A site that mixes hydrocarbon side chains with charged ones poses two chemical problems at once: a binder must cover the nonpolar surface closely, yet leave each charge with water or a suitable partner. The site studied here belonged to a YggS family pyridoxal phosphate-dependent enzyme from Candidatus Roizmanbacteria, and the binder was a 78-residue minibinder. All structures and outcomes were computed predictions, not laboratory measurements.

Target sequence: MIILAATKGRTPEQINKVIKDGIKVIGESRVQELLTKLPDLPKQIRIDFIGHLQTNKVKKIIKICHLIHSVDSLKLAEIINEEARKIDKIQKILLELNIADEQTKFGFKENKLIKVFPRLLQMKNLEISGLMTMAPYFEDKEMVRPIYRQLRQLRDLLEKQFNISLPHLSMGMSNDYQIAIEEGATIIRLGRIIFD

Starting binder: MSEEEKERLVEKLERAIRELRSGKVKPTKVRLIILLAKILADAYLAKTEPDSEIAREIRRLVREAKAEAERLLRKFAQ

The starting design engaged the target through its second helix. Binder K29 lay against target D21, L32 against D21 and I23, and L35 against I193. Further along, binder L36 met target I3, I39 fitted among I3, Y177 and I188, and A43 touched M1. Each candidate was made from the running best and compared with it.

## Candidate 1: position 32

For L32->V, the prediction was weaker binding. Valine still touched target D21 but no longer reached I23, which suggested that leucine's length mattered. A new hydrogen bond from binder T28 to target D21 did not make up the difference.

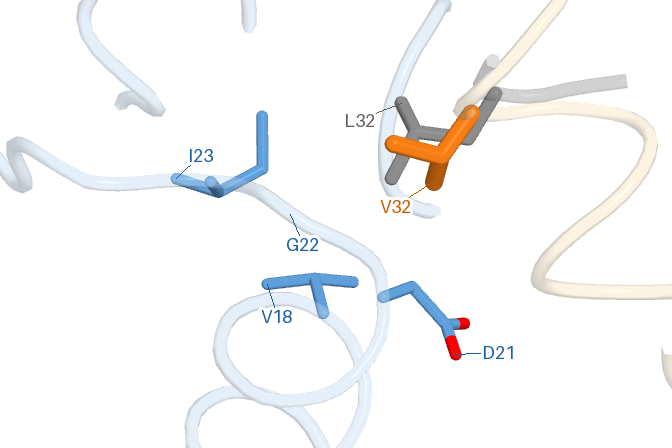
L32->V near target V18, D21, G22 and I23, with the old side chain gray, the new one orange and target residues blue. Throughout, dashed lines are the polar contacts of just the one model drawn; a bond that most other predictions lack is treated as absent in the text.

## Candidate 2: positions 32 and 35

Following L32->F/L35->M, the modelled complex showed greatly impaired binding. The leucines had covered target D21, I23 and I193, whereas the variant could not be placed reliably. The phenyl ring may have been too bulky, although its effect was inseparable from the methionine's.

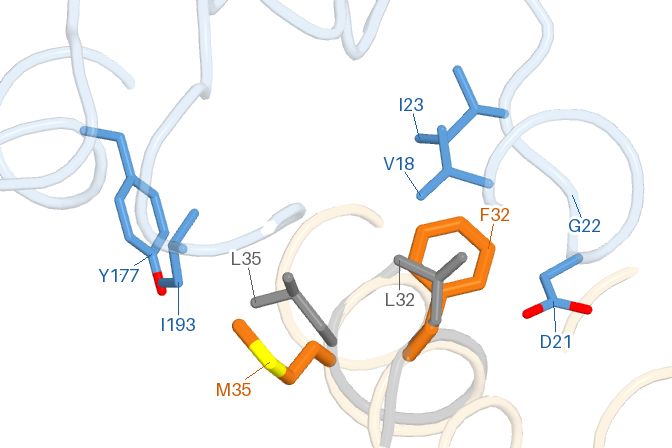
L32->F/L35->M laid onto the earlier design's pose, near target D21, I23, Y177 and I193.

## Candidate 3: aromatics at 32 and 35

The model estimated that L32->Y/L35->W sharply diminished binding. No dependable arrangement replaced the leucine contacts with target D21, I23 and I193. This stretch of helix 2 seemed to have little room for large rings, and both leucines stayed.

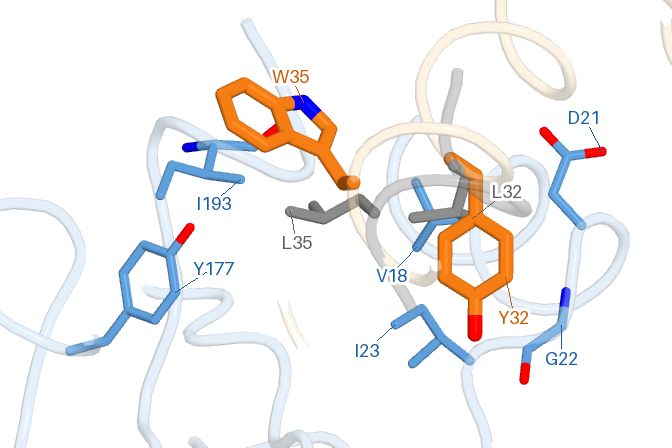
L32->Y/L35->W near target D21, I23, Y177 and I193.

## Candidate 4: positions 39 and 43

The I39->F/A43->V variant was expected to bind far less tightly than the running best. Both mutations enlarged side chains already in contact, I39 with target I3, Y177 and I188, and A43 with target M1. Crowding was plausible, but the modelled complex was too uncertain to confirm it.

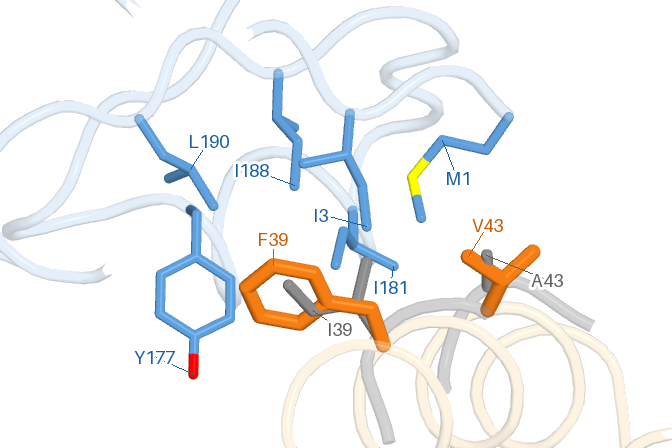
I39->F/A43->V near target M1, I3, Y177 and I188.

## Candidate 5: positions 26 and 28

The binder carrying K26->E/T28->S outperformed the running best in predicted binding. In the loop before helix 2, K26 had lacked a stable partner, whereas glutamate formed a salt bridge with target K17. T28 had only grazed target D21, whereas serine hydrogen-bonded to K17. Complementing that lysine probably explained the gain, though neither mutation was tested alone. Both were carried forward.

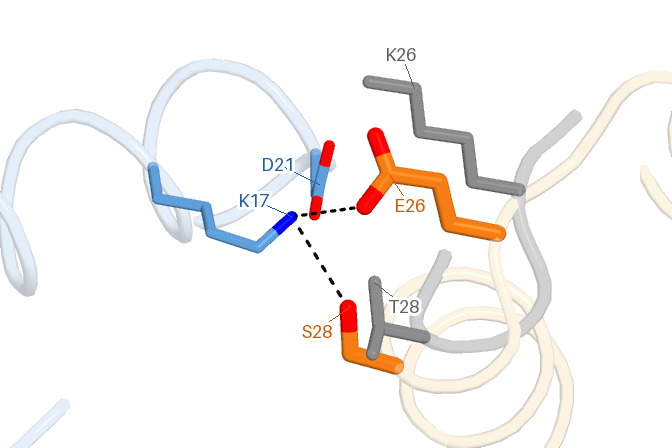
K26->E/T28->S beside target K17 and D21.

## Candidate 6: positions 36 and 40

For L36->H/L40->I, the forecast was much worse binding. Both leucines had rested on target I3; histidine kept that contact, but isoleucine had no persistent partner. A polar ring and reduced coverage probably suited this nonpolar surface poorly, despite a new hydrogen bond from binder S28 to target D21.

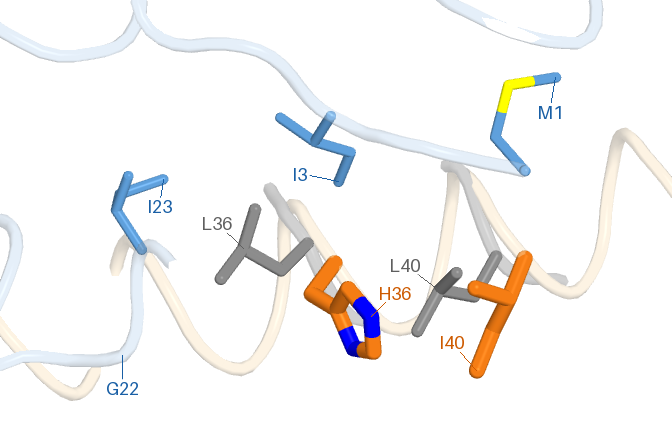
L36->H/L40->I near target M1, I3, G22 and I23.

## Candidate 7: position 40

Following L40->Y, the complex showed improved predicted binding. Tyrosine preserved leucine's contact with target I3 and extended to M1, so its broad ring apparently covered nonpolar surface that leucine had missed. Y40 joined the running best.

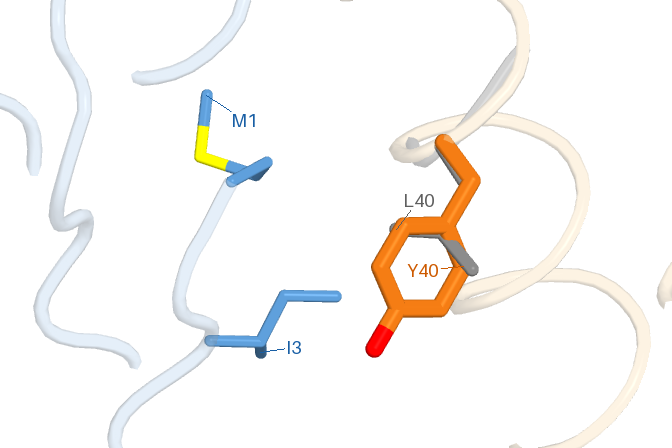
L40->Y beside target M1 and I3.

## Candidate 8: position 27

The model estimated that P27->A left binding essentially unchanged. Neither residue, at the start of helix 2, made lasting contact with the target, which was consistent with a neutral result. Proline was retained.

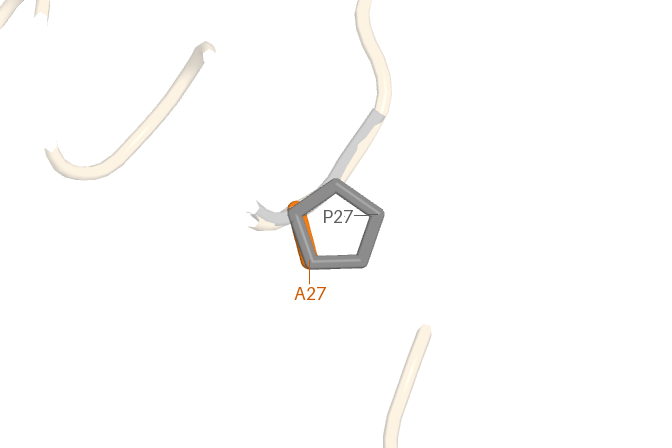
P27->A, with no target residue close enough to be drawn.

## Candidate 9: positions 32 and 40

The L32->E/Y40->F variant was predicted to bind much less tightly than the running best, and its placement was unreliable. L32 had lain against target D21 and I23, where glutamate would face a like charge and a hydrocarbon. That mismatch seemed the likelier cause, although removing the hydroxyl of Y40, beside target M1 and I3, may have contributed.

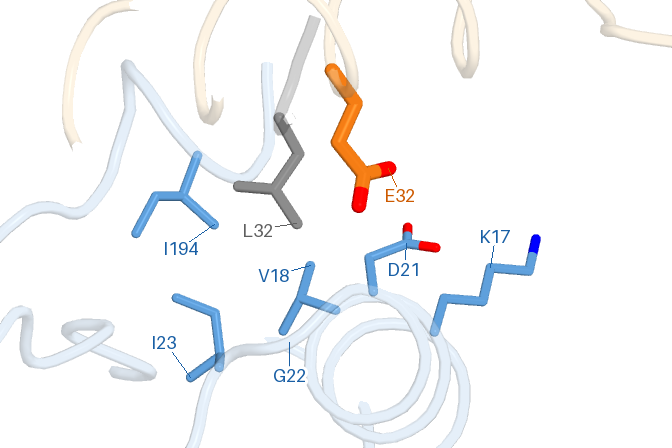
L32->E near target K17, D21, I23 and I194.

## Candidate 10: positions 26 and 39

The binder carrying E26->K/I39->V underperformed the running best in the model. Restoring lysine removed the salt bridge to target K17, though it also removed a negative charge close to target D21. Valine still touched target I3, Y177 and I188, perhaps less snugly for being smaller. Either mutation could have caused the decline.

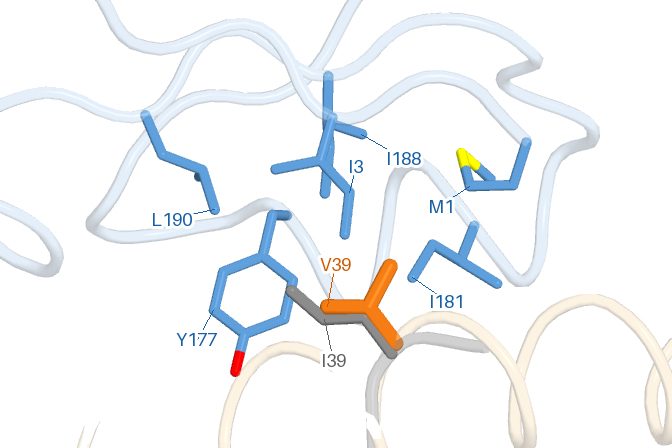
I39->V among target I3, Y177, I181 and I188.

## Candidate 11: positions 36 and 54

For L36->M/I54->E, the prediction was better binding. Methionine kept leucine's contact with target I3 and added G22, plausibly because its longer, flexible chain could follow the target loop. Binder position 54, on helix 3, had no regular target contact before or after, so the contacts could not explain any contribution from it. Both mutations were carried forward, their effects unseparated.

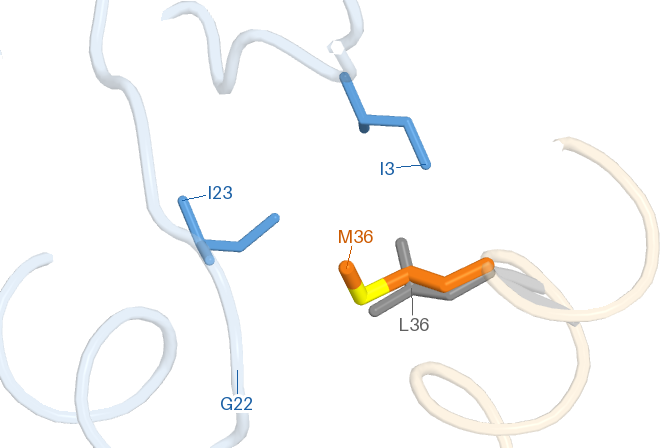
L36->M beside target I3, G22 and I23.

## Candidate 12: position 44

Following Y44->F, computed binding was about the same. This helix 2 residue had no consistent target partner with or without its hydroxyl, and the running best kept tyrosine.

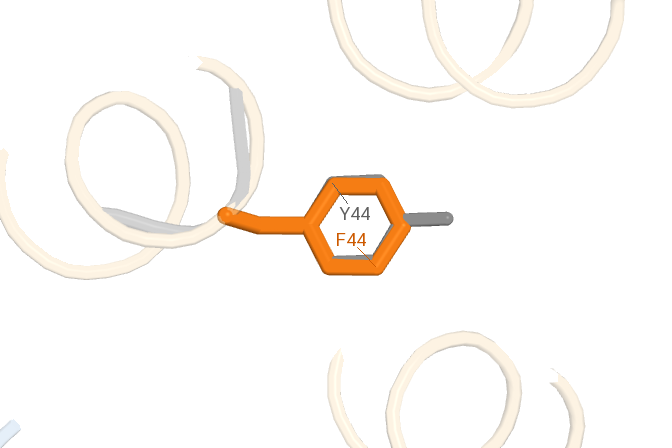
Y44->F, with no target residue near enough to be drawn.

## Candidate 13: positions 39 and 42

The model estimated that I39->W/D42->L greatly diminished binding, and it gave no trustworthy bound arrangement. Tryptophan may have overfilled the space that I39 occupied among target I3, Y177 and I188. The effect of replacing D42, which had leaned on target I181, remained unresolved.

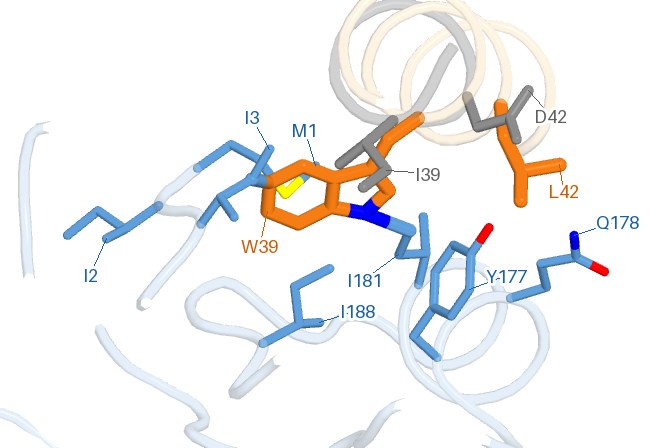
I39->W/D42->L near target I3, Y177, I181 and I188.

## Candidate 14: positions 35 and 36

The L35->A/M36->L variant was expected to bind far more weakly than the running best. Alanine scarcely reached target I193, which L35 had covered, while leucine at 36 kept target I3 but lost G22. Binder Y40 also parted from target M1. Shortening both side chains appeared to loosen packing along the helix.

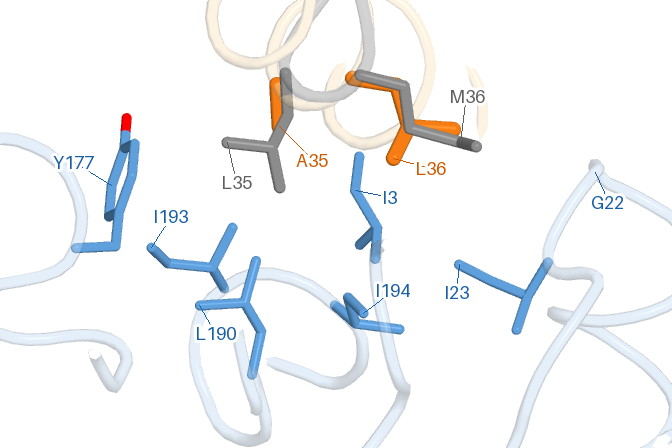
L35->A/M36->L near target I3, G22 and I193.

## Candidate 15: positions 29 and 43

The binder carrying K29->H/A43->T fell short of the running best in predicted binding. Histidine kept lysine's contact with target D21 and added a hydrogen bond to its backbone, while threonine, like alanine, touched target M1. These contacts did not explain the decline, although reduced positive charge near D21 or a larger, polar group against M1 might have been costly.

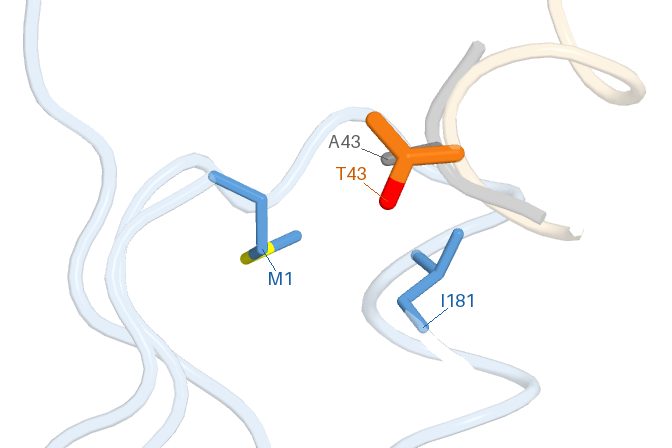
A43->T beside target M1 and I181.

## Candidate 16: positions 28 and 29

For S28->D/K29->L, the forecast was far worse binding. Aspartate replaced serine's hydrogen bond to target K17 with a salt bridge, and leucine touched K17 as well as lysine's former partner, D21. Elsewhere, binder L32 exchanged target D21 for V18, M36 gained target I23, and Y40 lost target M1. The helix may have shifted as the surroundings of D21 became more negative, outweighing the new contacts.

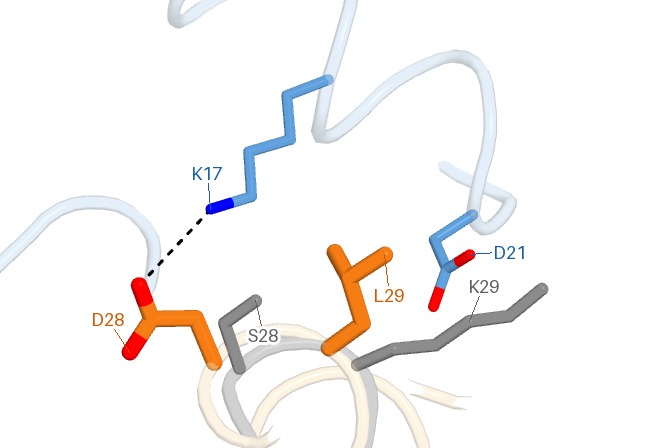
S28->D/K29->L beside target K17 and D21.

## Candidate 17: positions 29 and 39

Following K29->I/I39->F, modelled binding was severely impaired, and the binder's position could not be established. The mutations removed the positive charge beside target D21 and put a ring where isoleucine had fitted among target I3, Y177 and I188. Both echoed earlier unfavorable candidates, but neither could be blamed alone.

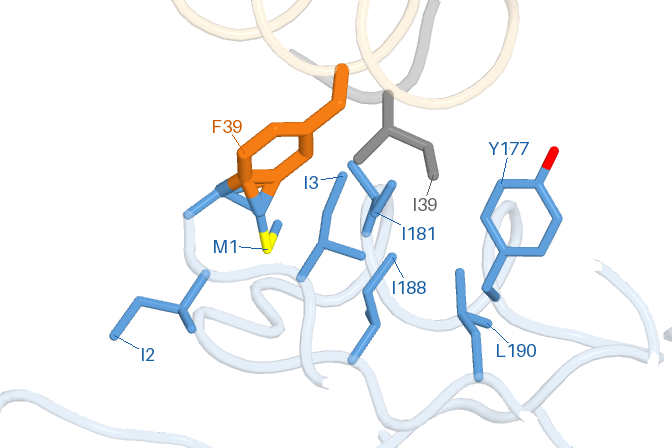
I39->F near target I3, Y177, I181 and I188.

## The resulting interface

The best design overall was candidate 11, which differed from the start by K26->E/T28->S/L36->M/L40->Y/I54->E. It was predicted to bind far better than the starting design, and its interface was modelled with confidence.

Final binder: MSEEEKERLVEKLERAIRELRSGKVEPSKVRLIILMAKIYADAYLAKTEPDSEEAREIRRLVREAKAEAERLLRKFAQ

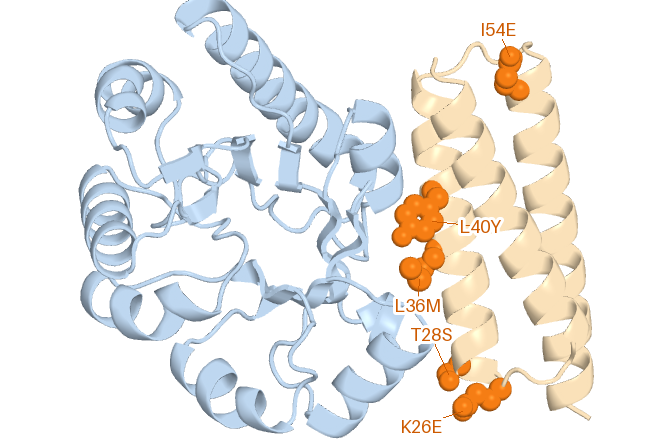
The whole final complex, with the target pale blue, the binder pale orange and side chains that differ from the start as orange spheres.

The predictions favored a closely fitted nonpolar face on binder helix 2. Leucine suited position 32, against target D21, I23 and I194, and position 35, against I193. Isoleucine at 39 fitted among target I3, Y177 and I188. Extra reach was favored with flexible methionine at 36, spanning target I3 and G22, and most clearly with tyrosine at 40, spanning M1 and I3. A small alanine at 43 against target M1, and D42 against target I181, completed the face.

At the charged edge, the predictions favored binder E26 and S28 facing target K17, and binder K29 beside target D21. They disfavored shortening L32 to valine. With the caution that these changes came in pairs, they also argued against aromatic rings at 32 or 39, acid at 32, histidine at 36, and replacing K29, L35 or A43. Added hydrogen bonds or salt bridges did not by themselves ensure better predicted binding; the favored designs complemented the target's charges while keeping the nonpolar packing intact.